Client: The target is a transcription regulator PadR N-terminal domain-containing protein from Lonsdalea.

Target sequence: MKKSLSHADAQPEEIGTQPPQRASRRAKVFNRHELFLLILYLTRINPTHGYEIIRSVEDYSQGAYIPSPGVIYPLLSTLESEGLAAGHEENGKKQFAITLRGRKYLDKQNDHLLTTLAKLKALVLTHNPRRVPDIDDAIENLKACIRKKLHRGNLNSEQIKHVRDAIDAAARAIDAL

Starting binder sequence: GEEEYEREKRRLNRELEEIYAELKRRGDAGEEEEERAYAERQRELFRVRNAYERAERRRRRRR

Backbone model:
């Protein structure tokens, strides 16, 4: 069995020489191996365009980290060349999906993957310094209520309308402040 | 439509997960068979997504 995956060869491209911005001139957020695992993990949902992977990282980090195409696409190419993800191109767009070999690789790297996901979560918590805990708590409480209603009870169309109207009314009240 | 696409995507992903789970139970015995089955389902996922995207493009043009 070959352990043919070598991430040492990919390290030189991780130096973050970027335009001067106060927040973006910090040390790089993720090293190459961390991004490699994260991207592979995201291809498990099948099938995924490269731009959707970028958006997924942005969404998971709530905007705290937005990887560039120049970082993501070379890593996707490496994943494909090593057989960890399969690519399919049609109409000038390429989709990616994790292979069986890729799933085995993620299982072997599970501790590193979990650490990477925890790092991403921690980045979210520290990136939003203007968070107001009382508002965050209220939002999470609303989400929990909605999940409970949708999870166990099938809402009829009238009940769905009432939920939407309540949310819309709250939005209008907030806009009026 | 989108509901049919999401249903087919979930079904195929479940089948892919089942194939992987079977590979883990059997080890190397039957690996070639499981790899073929996995590849077939994955090709179907690509086809289903492509068909959905083509239909969405046609719908937007008519609007």
């Amino acid at each position: 069995m070959k352990k043919s995956l070598s991430h040492a060869d990919a390290q030189p491209e991780e130096i973050g020489t970027q335009p001067p911005q106060r927040a973006s001139r910090r040390a790089k957020v993720f090293n190459r191996h961390e991004l490699f695992l994260l991207i592979l993990y995201l291809t498990r949902i099948n099938p995924t365009h490269g731009y959707e992977i970028i958006r997924s990282v942005e969404d998971y980090s709530q905007g705290a980290y937005i990887p560039s195409p120049g970082v993501i696409y070379p890593l996707l190419s490496t994943l494909e060349s090593e057989g960890l993800a399969a690519g399919h191109e049609e109409n000038g767009k390429k989709q990616f999906a994790i292979t069986l070999r890729g799933r085995k690789y993620l299982d072997k790297q599970n501790d590193h993957l979990l650490t990477t996901l925890a790092k991403l979560k921690a980045l979210v918590l520290t990136h939003n310094p203007r968070r107001v805990p009382d508002i965050d708590d209220a939002i999470e409480n609303l989400k929990a209520c909605i999940r409970k209603k949708l999870h166990r009870g099938n809402l009829n169309s009238e009940q769905i309308k009432h939920v939407r109207d309540a949310i819309d009314a709250a939005a209008r009240a907030i806009d009026a402040l | 439509g989108e509901e049919e696409y999401e249903r087919e995507k979930r079904r195929l992903n479940r089948e892919l997960e089942e194939i992987y789970a079977e590979l883990k139970r059997r080890g190397d015995a039957g690996e070639e068979e499981e790899e073929r089955a996995y590849a077939e389902r994955q090709r179907e996922l690509f086809r289903v997504r492509n068909a959905y995207e083509r239909a969405e493009r046609r719908r937007r043009r008519r609007r």

Consultant: Every structure and outcome here is a computational prediction, with no experiment to confirm it.

Client: Is Y38L an upgrade or a downgrade for binding?

Consultant: A large predicted downgrade. Y38, on the binder's second helix, lies against target T99, L100 and R103, and hydrogen bonds to R103 and the backbone of I98. With leucine, no reliable bound arrangement emerges. It keeps some hydrophobic bulk, so the missing ring and hydroxyl probably matter.

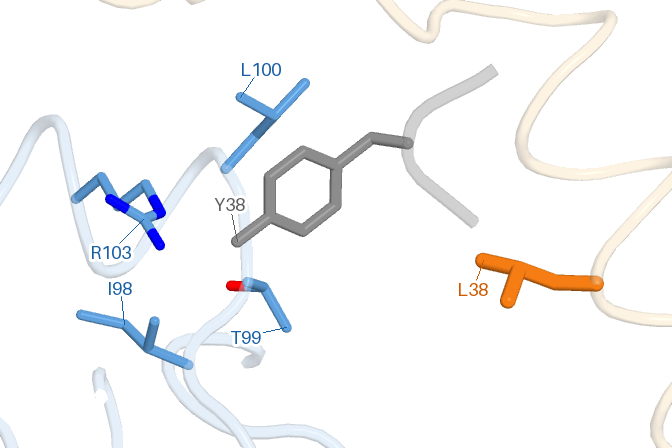
Y38L laid onto the earlier pose near target I98, T99, L100 and R103, with the old side chain gray, the new one orange and target residues blue. Dashes in these pictures mark polar contacts in a single prediction; the text goes by what most predictions agree on, which may be fewer bonds.

Client: Does R57K retain, exceed or fall short of the baseline's binding?

Consultant: It is predicted to retain it. R57, late in the second helix, only grazes target N91, and lysine finds no lasting partner. The charge is preserved and little contact is at stake. The baseline keeps R57.

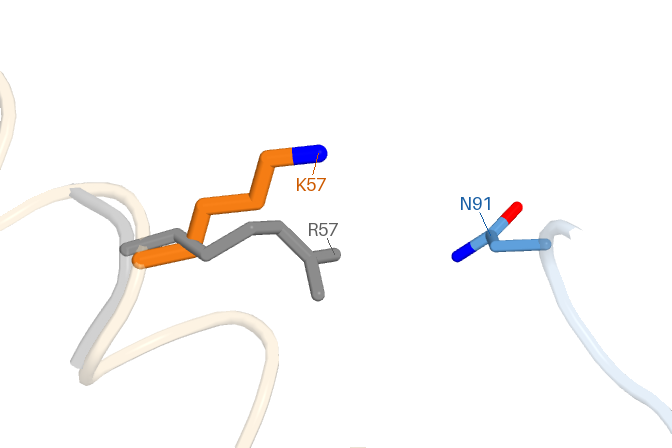
R57K beside target N91.

Client: Does R49Y enhance binding?

Consultant: No, it reduces predicted binding. The binder's R49, also on the second helix, forms a salt bridge with target E52, hydrogen bonds to the P47 backbone and rests against P47 and Q95. Tyrosine keeps only the Q95 contact, and binder Y38 and N50 lose hydrogen bonds too. A rigid, neutral ring seems a poor substitute for a flexible, positive chain here.

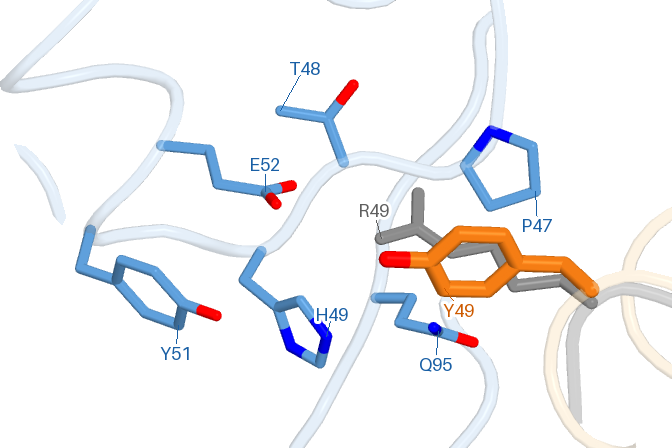
R49Y with target P47, E52 and Q95.

Client: Would Y38T outcompete the baseline?

Consultant: No, it is expected to lose by a wide margin, and no dependable pose is found. Threonine has a hydroxyl, but is probably too short to reach tyrosine's hydrogen-bond partners or to cover target T99, L100 and R103.

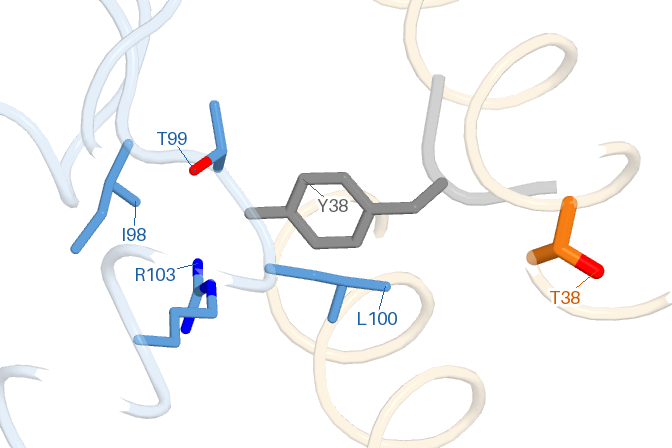
Y38T laid onto the earlier pose near target I98, T99, L100 and R103.

Client: Is R49P a step up or down?

Consultant: A long step down in the predictions, with no convincing complex. Proline cannot pair with target E52. It also lacks the backbone hydrogen a helix needs, so it may distort the helix carrying most of the binder's contacts.

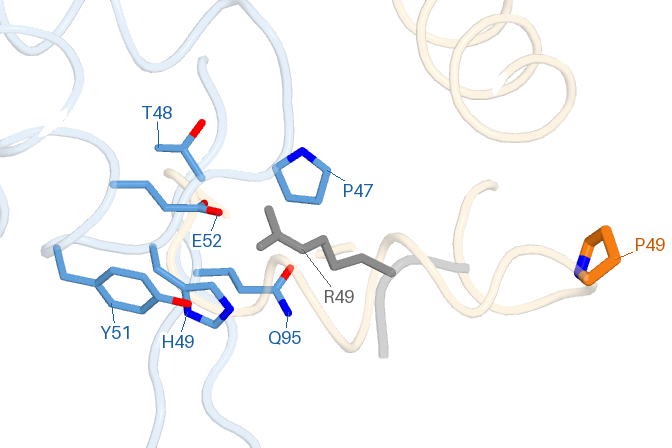
R49P laid onto the earlier pose near target P47, E52 and Q95.

Client: How does Y38T+R49K measure against the baseline?

Consultant: Its predicted binding falls far short, again without a trustworthy pose. Lysine preserves the charge at binder position 49, but Y38T alone already does comparable damage, so this candidate says little about R49K. The starting design remains the baseline.

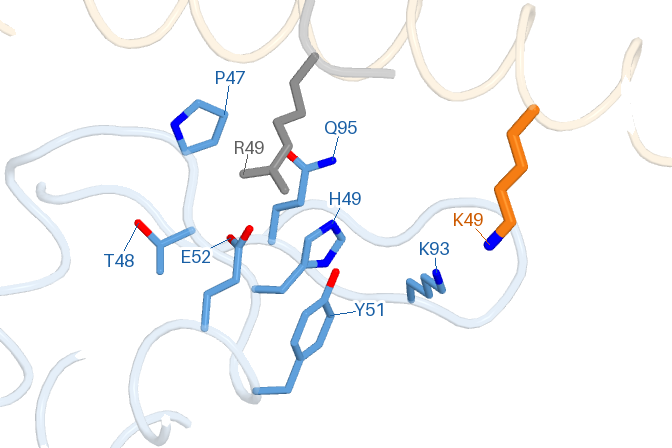
R49K from this candidate, laid onto the earlier pose near target P47, E52 and Q95.

Client: Does E17D strengthen binding?

Consultant: Yes, it enhances predicted binding. E17, on the binder's first helix, forms a salt bridge with target R103, and aspartate does the same. The shorter chain may hold that pair with less freedom to move, though the contacts themselves don't explain the gain. E17D joins the baseline.

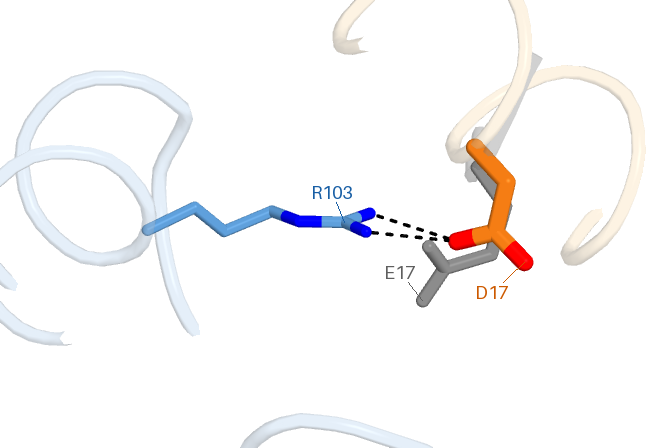
E17D beside target R103.

Client: Would N50H beat that baseline in competition?

Consultant: Plausibly not; the predictions have them evenly matched. N50, on the second helix, hydrogen bonds to H88, E90 and Q95 on the target's strands. Histidine keeps the first two bonds and leans against all three residues. Elsewhere, binder E35 gains a salt bridge with target R101, and binder E53 a hydrogen bond to target Q95. The extra contacts bring no clear benefit, and N50 stays.

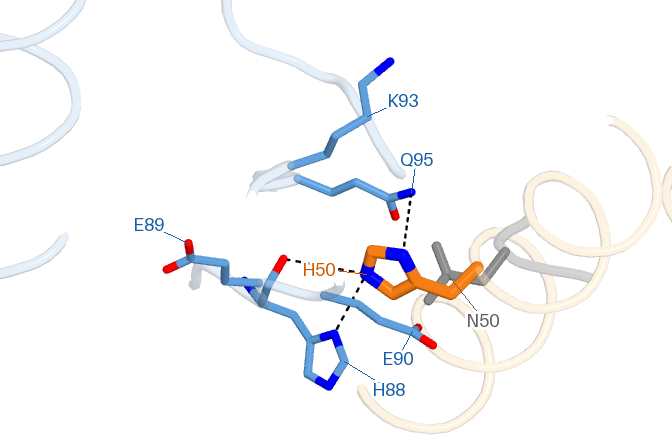
N50H with target H88, E90 and Q95.

Client: Is D28G+N50D an upgrade or a downgrade?

Consultant: A predicted upgrade. D28, in the loop between the binder's helices, just brushes target K104, and glycine makes no stable contact. D50 keeps the hydrogen bonds to target H88 and Q95 but loses the one to E90, now a close neighbour of like charge. Target K104 also trades packing with binder L23 for packing with binder E31.

Glycine might ease the turn, or aspartate might be a better hydrogen-bond acceptor, but neither edit can be credited alone. Both enter the baseline.

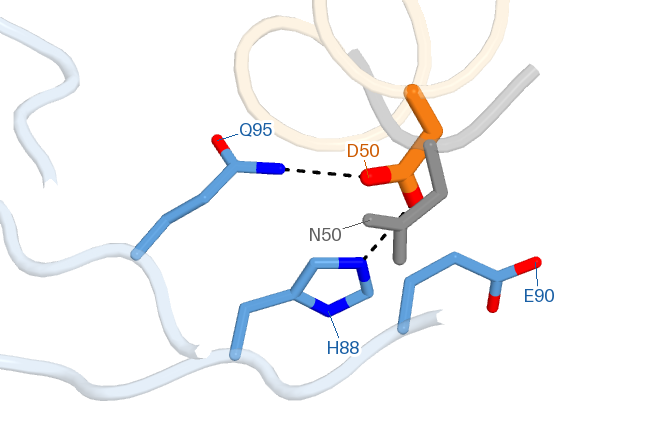
N50D with target H88, E90 and Q95.

Client: Does Q42N match, exceed or trail the baseline?

Consultant: It exceeds it in predicted binding. Q42, in the second helix, touches target A97 and hydrogen bonds to the I98 backbone. Asparagine keeps that bond and gives up the A97 contact. Binder Y38 loses its own bond to I98, and binder N13 loses one to target N46. The shorter amide may fit the target's strand better, but the contacts offer no clear reason for the improvement. Q42N is carried forward.

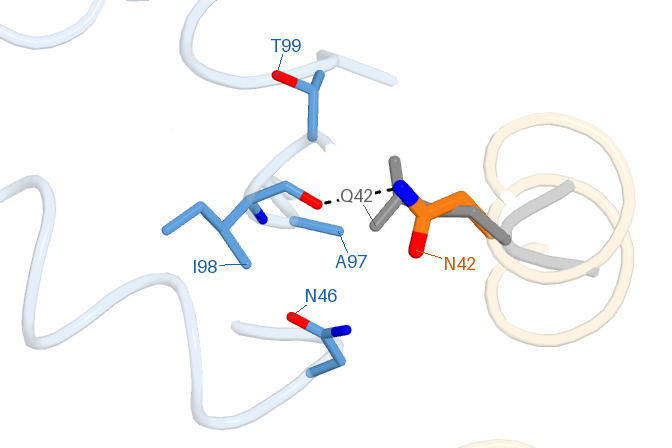
Q42N near target A97 and I98, with the old binder laid onto the new pose.

Client: Does G28D+Y38T improve binding?

Consultant: No, predicted binding drops sharply. The restored D28 forms a salt bridge with target K104, and T38 still touches target T99 and L100, but it loses R103. The binder shifts, and its Y20 loses both a hydrogen bond to the target's R103 backbone and its packing against K104. Given its earlier showing, Y38T is the likely cause. The baseline keeps G28 and Y38.

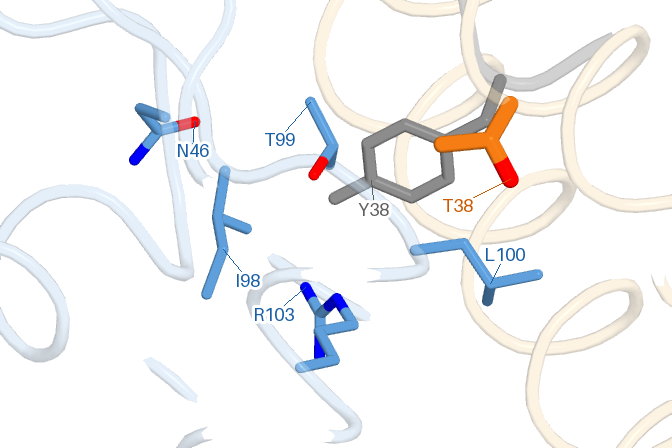
Y38T with target T99, L100 and R103.

Client: Would N42E+F46I outcompete the baseline?

Consultant: No, it would be expected to lose heavily, and no credible pose emerges. Binder F46, on the second helix, covers a broad target patch: P47, A86, G87, H88, Q95, F96 and A97. Isoleucine probably cannot fill that space. Glutamate, unlike N42, ordinarily cannot donate a hydrogen bond to the target's I98 backbone. Either edit, or both, could be responsible.

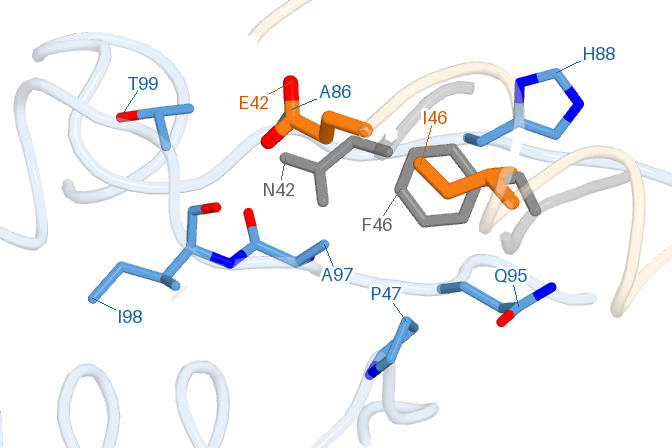
N42E+F46I near target P47, H88, Q95, A97 and I98.

Client: Does K9N move binding up or down?

Consultant: Neither; it is predicted to be a sideways move. K9, early in the first helix, skims target N46 and P47. Asparagine adds a hydrogen bond to the N46 backbone, but at this edge of the interface it may do little more than replace a bond to water. K9 stays.

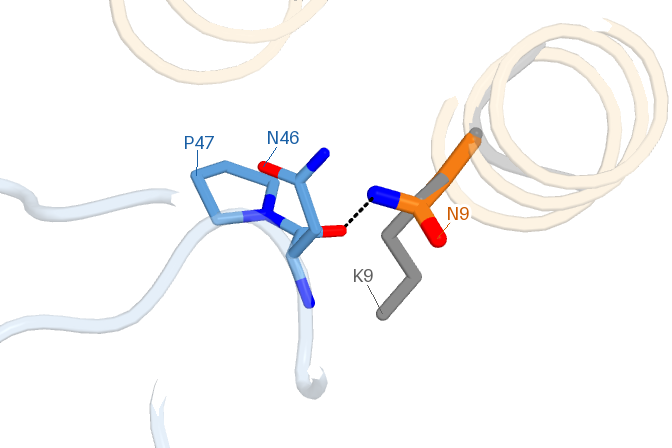
K9N beside target N46 and P47.

Client: Does R49K on its own hold, exceed or fall below the baseline's binding?

Consultant: It holds it, by prediction. Lysine keeps the salt bridge with target E52 and the packing against P47 and Q95, while losing the hydrogen bond to the P47 backbone. Set beside tyrosine and proline, this suggests that a long, positive side chain matters more than that bond. The baseline keeps R49.

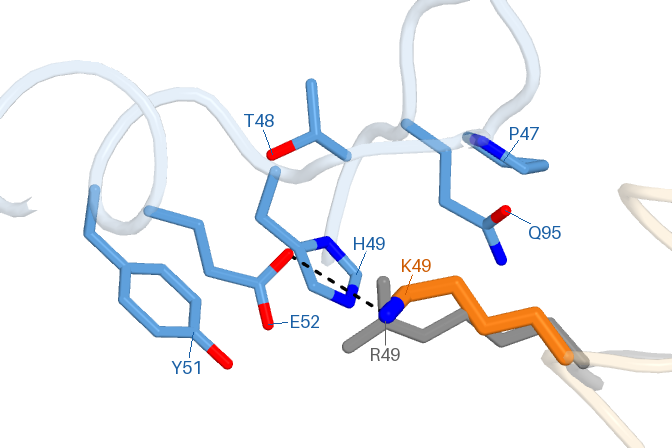
R49K with target P47, E52 and Q95.

Client: Does K9V enhance binding?

Consultant: No, predicted binding is essentially unaltered. Valine settles against target P47, and binder N13 regains a hydrogen bond to target N46. With polar and hydrophobic replacements faring alike, position 9 appears to contribute little. The baseline is unchanged.

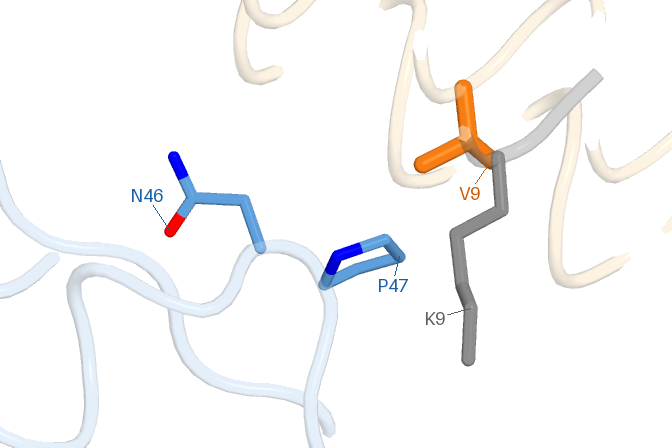
K9V beside target N46 and P47.

Client: Would K9Q+L16F win against the baseline?

Consultant: No, it is predicted to lose by a long way. Q9 rests against target N46. L16, on the first helix, lightly touches target N46 and R103, whereas phenylalanine has no consistent contact. Binder R41 gains hydrogen bonds to the backbone of target R44 and I45, but target R103 loses its salt bridge with binder D17 and its contacts with binder Y20.

Since position 9 tolerates other edits, I suspect the bulky F16 unsettles the first helix, though no candidate isolates it. Neither edit is kept.

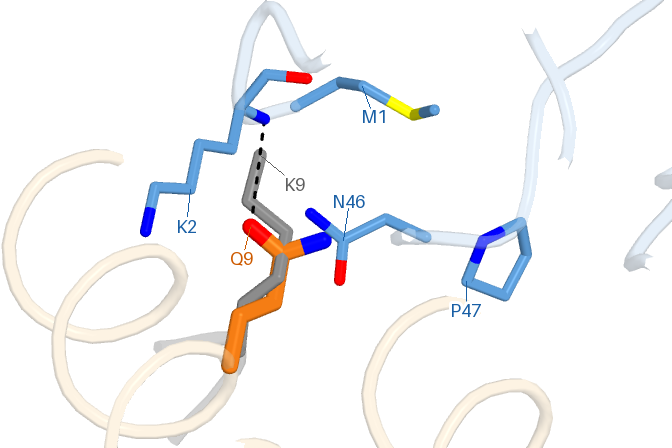
K9Q near target N46 and P47.

Client: Which design comes out best overall?

Consultant: The one carrying E17D+D28G+Q42N+N50D. It is predicted to bind far better than the start, and its interface is modelled with confidence.

Final binder sequence: GEEEYEREKRRLNRELDEIYAELKRRGGAGEEEEERAYAERNRELFRVRDAYERAERRRRRRR

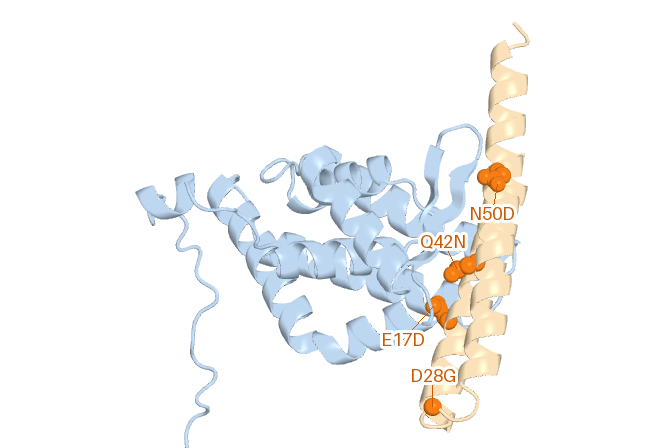
The whole final complex, with the target pale blue, the binder pale orange and side chains that differ from the start as orange spheres.

Client: So what does this target want from a binder?

Consultant: The predictions favor large aromatic side chains with polar contacts around them. The clearest case is binder Y38, against target T99, L100 and R103. Binder F46 covers the target's strands and Y20 lies along target L100, R103, K104 and D107. Both look important, although F46 changes only in a pair of edits and Y20 is never varied.

Around these, the predictions favor aspartate at binder position 17 for target R103, asparagine at 42 for the target's I98 backbone, and arginine or lysine at 49 for target E52. Position 50 suits a polar residue that hydrogen bonds to target H88, with aspartate favored in combination with G28. Positions 9 and 57 tolerate the single edits tried.

They argue against smaller side chains at 38, tyrosine or proline at 49, and the pairs N42E+F46I and K9Q+L16F. Added contacts do not by themselves improve predicted binding, while both favored single edits shorten a side chain and preserve its key polar interaction.